A minibinder against Agaricales profilin

The binder covers a patch of β-sheet on profilin from Agaricales, together with the helices and loops at its edges. The strands present aliphatic and aromatic side chains interspersed with lysines, and glutamines and alanines line the rim.

Target sequence: MALDGWRAHLPGLLADSKGNRVATKAAILVVQGEHIWVVSSDGYNLSTDEQKAIVAGLSNPDHVQATGIRADGKKFLTIRAEPERIYGKKQADGIIIVKTVQTVIVVEYAAPVQAAEATVHVERYAQDHLISKGY

The starting design is a helical minibinder of 72 residues: SLSRRERERVFYRELRRLAPGVSQAEADELWAQFDDIIRSFGLEGEPAAATERLMKRFIAENLGLDPSVVNQ

The predicted pose of the binder on its target:
Amino acid sequence: MALDGWRAHLPGLLADSKGNRVATKAAILVVQGEHIWVVSSDGYNLSTDEQKAIVAGLSNPDHVQATGIRADGKKFLTIRAEPERIYGKKQADGIIIVKTVQTVIVVEYAAPVQAAEATVHVERYAQDHLISKGY
Amino acid sequence: SLSRRERERVFYRELRRLAPGVSQAEADELWAQFDDIIRSFGLEGEPAAATERLMKRFIAENLGLDPSVVNQ
């Protein structure tokens, strides 16, 4: 899938099927061997170090549980970390990291959007539009 | 696991130990945020030790304390 194909998923990560926004920022890290290709929503800038640490965190959940999650210059407290997902909080704002077959999805939400609403949306989108299709 | 009342008591005790100068208003605000994390992520049933570790990480992060305080 070319980068434009990956970028086409960003609107569906940010809003539900009715067009209600459930997130403020989204990125897709396309992982191919040691290389990471990134598509991201406007104004969302993950540094190379942040990208590498996010991907590595899924391979070492205990480490990311202790260190937290850095994204776009912010630090989130790790609430949950597993090989397929990492959830973090920074006050009322949050971050959702979900592994697919070929990518790592990174989504941020902010008040008044609740953690459960954003998390269910992102996990379902990843499953229905990417994982189930081999992406 | 800890009940909500037990989590509250332990939270204020740990917050006072780690940050004795924190105001009551700030302490109450931090407790409300931590309580919200527990409810929002369904963590009420977690082992007491895991809840207390998350609690210390939460306090350290919000007050800018050295992460090593989690082990104290």
């Amino acid at each position: 899938m070319a980068l434009d194909g990956w970028r086409a998923h960003l609107p569906g990560l940010l809003a539900d099927s009715k067009g209600n926004r459930v997130a403020t920022k989204a990125a897709i890290l396309v992982v191919q061997g040691e290389h990471i290709w990134v598509v991201s929503s406007d104004g969302y800038n993950l540094s190379t170090d942040e990208q590498k640490a996010i991907v590595a965190g899924l391979s070492n959940p205990d480490h990311v549980q202790a260190t937290g999650i850095r994204a776009d210059g912010k630090k989130f407290l790790t609430i949950r970390a597993e090989p397929e997902r990492i959830y973090g909080k920074k006050q009322a704002d949050g971050i959702i990291i979900v592994k697919t077959v070929q990518t790592v999805i990174v989504v941020e939400y902010a008040a008044p959007v609740q953690a459960a609403e954003a998390t269910v949306h992102v996990e379902r989108y990843a499953q229905d539009h990417l994982i189930s299709k081999g992406y | 696991s800890l009940s909500r009342r037990e989590r509250e008591r332990v939270f204020y005790r740990e917050l006072r130990r780690l940050a004795p100068g924190v105001s009551q208003a700030e302490a109450d605000e931090l407790w409300a945020q931590f309580d919200d994390i527990i409810r929002s992520f369904g963590l009420e049933g977690e082992p007491a030790a895991a809840t207390e570790r998350l609690m210390k990480r939460f306090i350290a992060e919000n007050l800018g304390l050295d992460p090593s305080v989690v082990n104290q």

All structures and effects on binding described here are predicted by computation, and none has been measured.

In the starting model, binder helix 2 places I37 against target I79 and K89, and F41 among target I79, Y87, K89 and A115. On binder helix 3, R57 rests against target Q65 and hydrogen-bonds to its backbone, F58 lies on target L77, and E61 forms a salt bridge with target K75. Each design is made from the best binder so far, the incumbent, and compared with it. Every swap is in the binder.

The first design, Q33->W in helix 2, leaves predicted affinity about the same. The glutamine only grazes Q91 in a target loop, whereas the larger indole settles against it. The added contact brings no clear benefit in this background, and the starting design remains the incumbent.

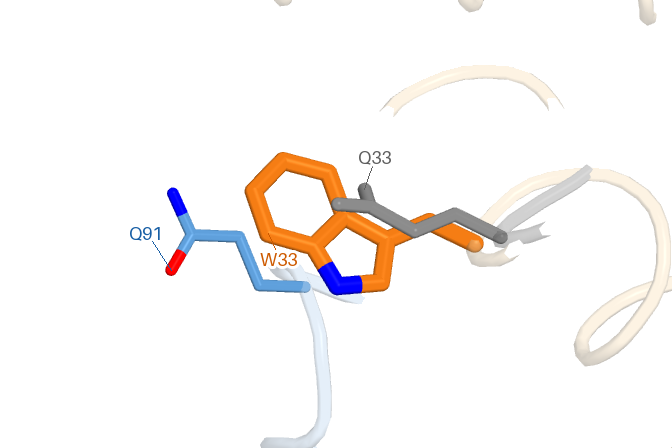
Binder swap Q33->W beside target Q91, with the old side chain in gray, the new one in orange and the target's residues in blue. Throughout, dashed lines are the polar contacts of just the one model drawn; the text counts only contacts that most of the models share.

With F58->Y in helix 3, the binder is predicted to bind more weakly. Both rings lie on target L77, so the contacts do not explain the difference. The added hydroxyl may be costly to bury beside a leucine that offers it no hydrogen bond.

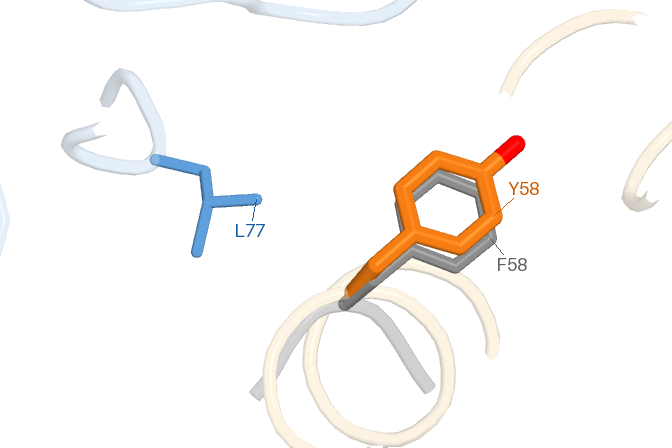
Binder swap F58->Y beside target L77.

At the same position, F58->M is predicted to be tolerated, with little change either way. Methionine keeps the contact with target L77, which suggests that a flexible hydrophobic chain can stand in for the ring. The incumbent retains F58.

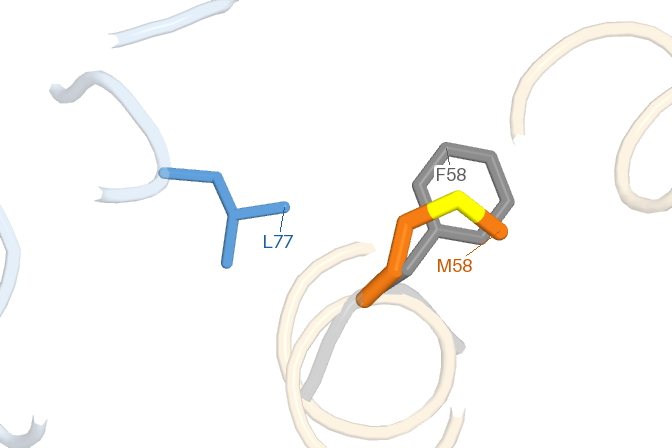
Binder swap F58->M beside target L77.

The swap E61->I, also in helix 3, gives a predicted loss. Glutamate lies along target K75 and pairs with its charge, while isoleucine leaves the lysine and touches target L77. The new hydrophobic contact apparently does not repay what is given up.

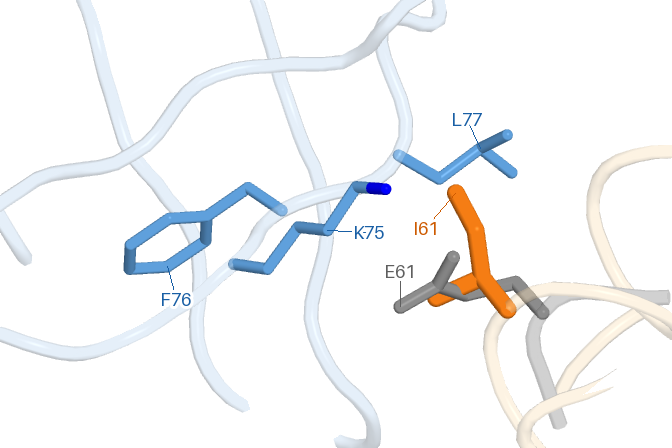
Binder swap E61->I with target K75, F76 and L77.

A design combining F41->I, R57->F and E61->D is predicted to bind far more weakly. It cannot be placed reliably on the target, so its contacts are unknown. The swaps shrink the side chain that meets target I79, Y87, K89 and A115, remove the hydrogen-bond donor to target Q65, and shorten the acid that reaches target K75. Any of these could contribute.

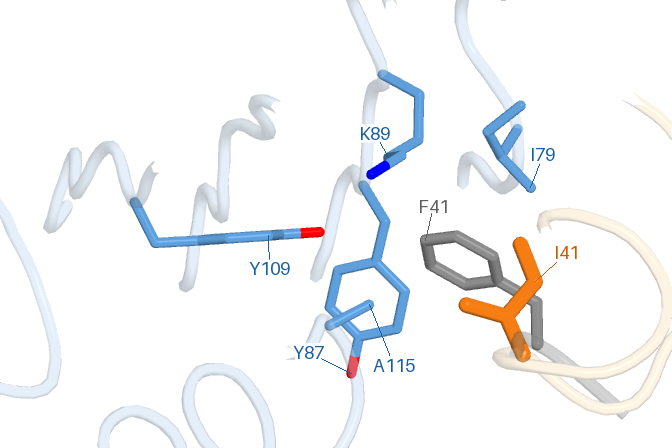
Binder swap F41->I, with the variant overlaid on the earlier design's pose, among target I79, Y87, K89, Y109 and A115.

For L43->V, in the loop after helix 2, predicted affinity is much lower. Either residue merely brushes target I79, and the variant even adds contacts, from binder L54 to target L77 and from binder R57 to target A66. These changes do not account for the loss. One possibility is that the shorter, β-branched valine supports the loop's shape less well.

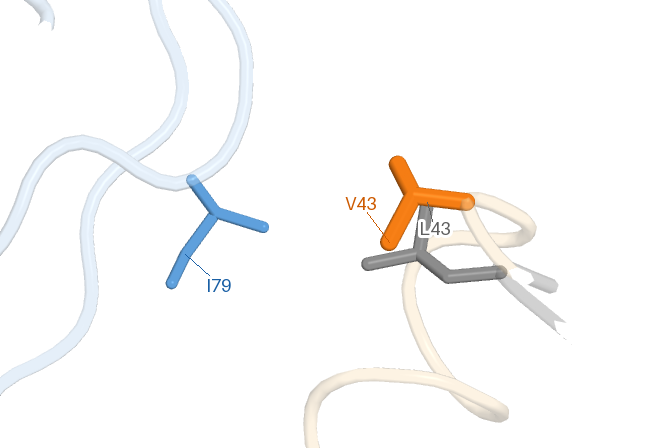
Binder swap L43->V near target I79.

Back in helix 3, E61->L is predicted to be damaging. Leucine stays against target K75 and also reaches target L77, while binder L54 gains contact with target L77 and binder R57 with target A66. The salt bridge is gone, however, and the extra packing seems too little to replace it.

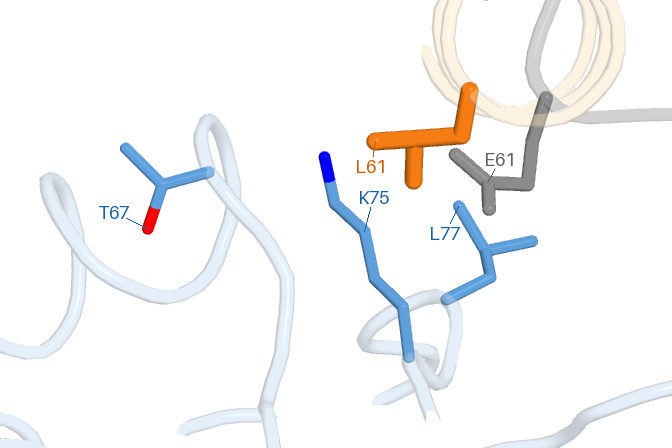
Binder swap E61->L with target T67, K75 and L77.

The design carrying E61->F is predicted to bind more tightly. Phenylalanine also forfeits the salt bridge, but it lies across target K75, F76 and L77. Since isoleucine and leucine both give predicted losses, hydrophobicity alone is an unlikely cause. The broad, flat ring probably covers enough of this strand to outweigh the lost charge pair. This design becomes the incumbent.

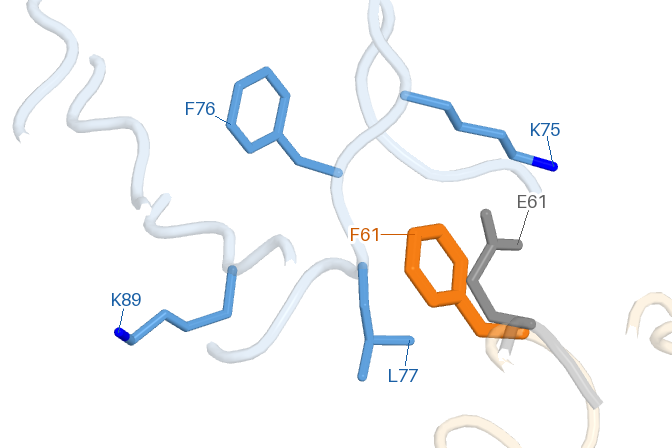
Binder swap E61->F with target K75, F76, L77 and K89.

On this background, L43->F lowers predicted affinity. The ring makes fuller contact with target I79 than leucine does, but binder R57 loses its hydrogen bond to the backbone of target Q65. Extra bulk in the loop may shift how the binder sits, at the expense of helix 3.

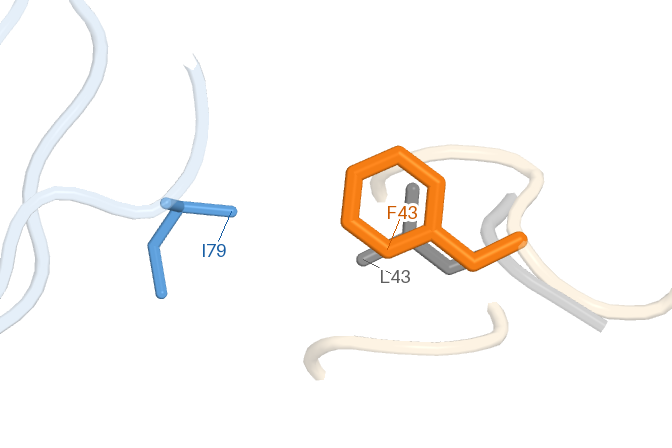
Binder swap L43->F beside target I79.

The swap L43->K produces a large predicted loss. In place of leucine's light touch on target I79, lysine forms a salt bridge with target E82 but also comes close to the positive charge of target R80. Repulsion may cancel the benefit of the pairing. Given the valine and phenylalanine results, the loss of leucine's particular shape may matter as well.

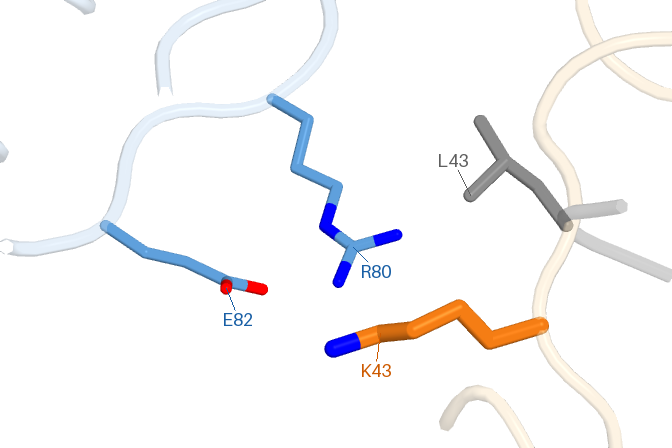
Binder swap L43->K, with the old binder overlaid on the new pose, near target R80 and E82.

Made in the incumbent that carries F61, Q33->W gives a predicted gain. Where glutamine skims target Q91, tryptophan now rests on both Q91 and A92. In addition, binder D36 forms a salt bridge with target K89, and binder R57 meets target L77. The same swap is neutral in the starting design, so its value appears to depend on F61, perhaps through a small change in how the helices are seated. W33 is carried forward.

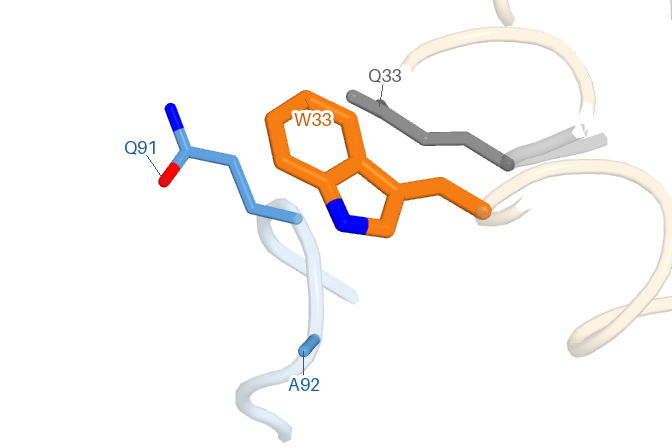
Binder swap Q33->W beside target Q91 and A92.

Together, D36->S, L43->Q and F61->Y are predicted to be severely damaging. No dependable model of the complex emerges. Serine removes the charge that pairs with target K89, glutamine makes a sensitive loop position polar, and tyrosine adds a hydroxyl to the ring that covers target K75, F76 and L77. Their separate effects cannot be told apart.

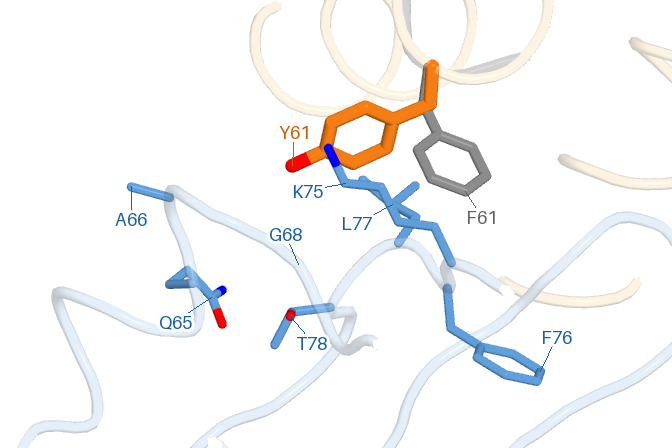
Binder swap F61->Y, with the variant overlaid on the earlier design's pose, near target residues including Q65, K75, F76 and L77.

With F58->I, predicted affinity is much lower. Isoleucine still touches target L77, and binder W33 gains contact with that leucine and a hydrogen bond to the backbone of target Q91. However, binder D36 loses its salt bridge to target K89, and binder R57 loses both its hydrogen bond to the target Q65 backbone and its contact with target L77. Methionine is tolerated here in the starting design, so the fault may lie in the short, β-branched shape, which seems to rearrange the wider interface.

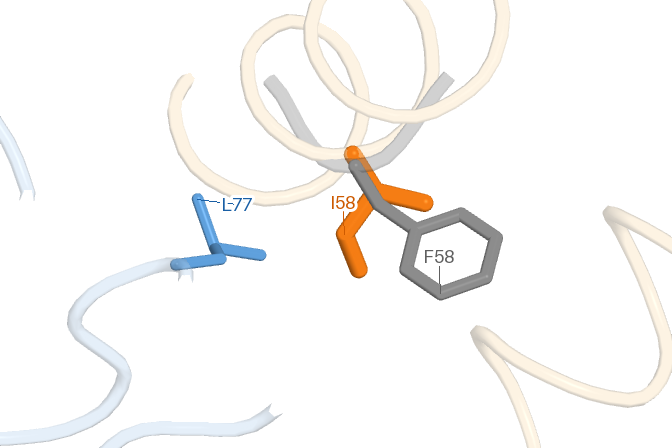
Binder swap F58->I beside target L77.

The combination of R16->D in helix 1, G64->E in a loop and S68->A in helix 4 is predicted to be advantageous. None of these positions holds a lasting contact with the target before or after, so direct contacts offer no explanation. The added negative charge may suit a site bearing lysines, and alanine may steady its helix, but no single swap can be credited. All three pass into the new incumbent.

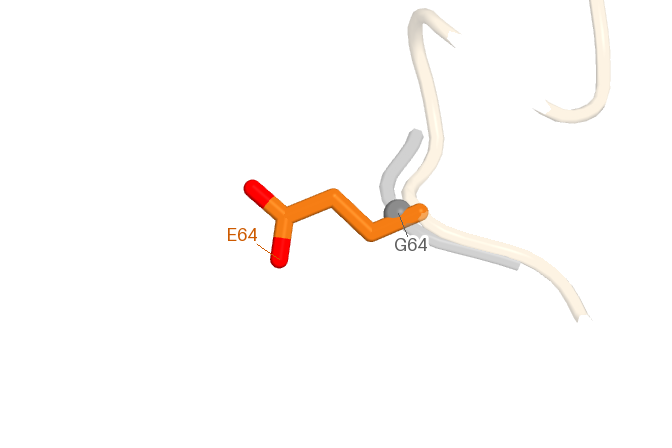
Binder swap G64->E, with no target residue near enough to be drawn.

A design with S40->Q, F41->K and R57->Y shows a large predicted loss, and its position on the target is uncertain. In the incumbent, S40 sits at the fringe of target A115 and A116, and F41 lies among target I79, Y87, K89 and A115. Binder R57 hydrogen-bonds to target Q65 and to the backbones of target Q65 and T78, while leaning on target L77. Lysine at position 41 would bring a positive charge into a largely hydrophobic site beside target K89, and tyrosine is unlikely to reproduce arginine's hydrogen bonds. Both are plausible causes, though neither is isolated.

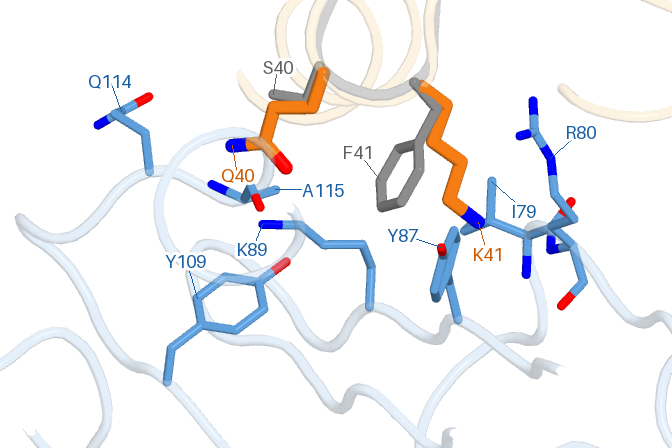
Binder swaps F41->K and S40->Q, with the variant overlaid on the earlier design's pose, among target residues including I79, Y87, K89 and A115.

After N62->R in helix 3, the binder is predicted to bind more weakly. Arginine lies against target Q91, which asparagine scarcely reaches, and binder W33 gains contact with target A92, but binder R57 comes away from target L77. Contact at the target loop may be a poor trade for contact on the strand. The incumbent keeps N62.

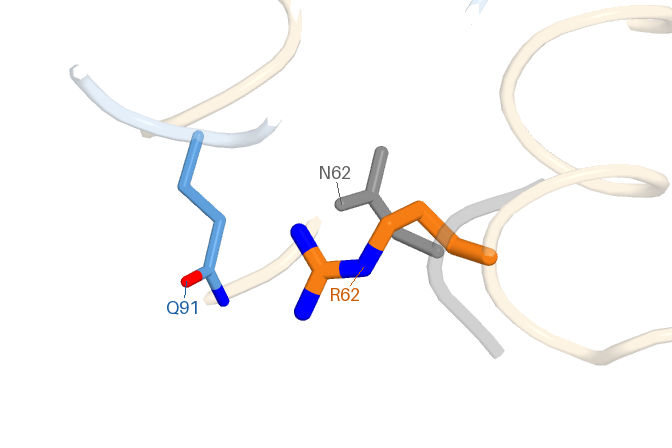
Binder swap N62->R beside target Q91.

The best design overall carries R16->D, Q33->W, E61->F, G64->E and S68->A, and is predicted to bind far more tightly than the starting design.

Final sequence: SLSRRERERVFYRELDRLAPGVSQAEADELWAWFDDIIRSFGLEGEPAAATERLMKRFIAFNLELDPAVVNQ

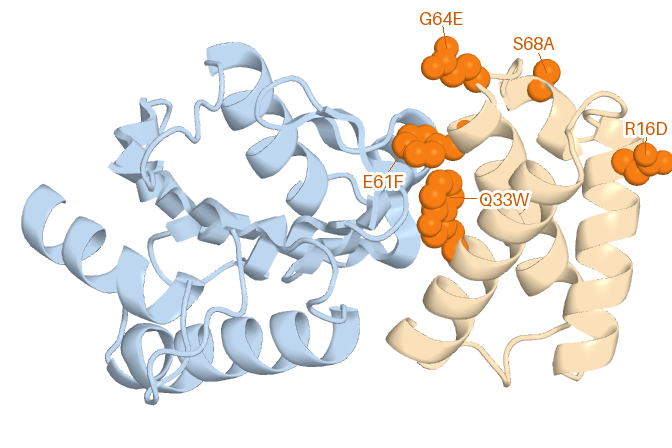
The whole final complex, with the target in pale blue, the binder in pale orange and the side chains that differ from the start as orange spheres.

The predictions favor a binder that covers the target's strands around L77 and I79 with large hydrophobic side chains. On binder helix 3, position 61 does best with phenylalanine spanning target K75, F76 and L77, and position 58 suits phenylalanine or, in the starting background, methionine against target L77. On binder helix 2, I37 and F41 cover target I79 and K89, with F41 extending to target Y87 and A115, and tryptophan at position 33 helps against target Q91 once F61 is present. Polar contacts complete the interface, with binder D36 pairing with target K89 and binder R57 hydrogen-bonding to target Q65 and T78. The case for binder D36, I37, F41 and R57 rests mainly on modelled contacts, since none is swapped alone.

The predictions also favor keeping leucine at binder position 43, despite its slight contact, and taking D16, E64 and A68 as a set. They disfavor isoleucine or leucine at 61, tyrosine or isoleucine at 58, valine, phenylalanine or lysine at 43, and arginine at 62. A new contact is not enough by itself to raise predicted affinity, particularly when it comes with a looser hold of binder R57 on the target.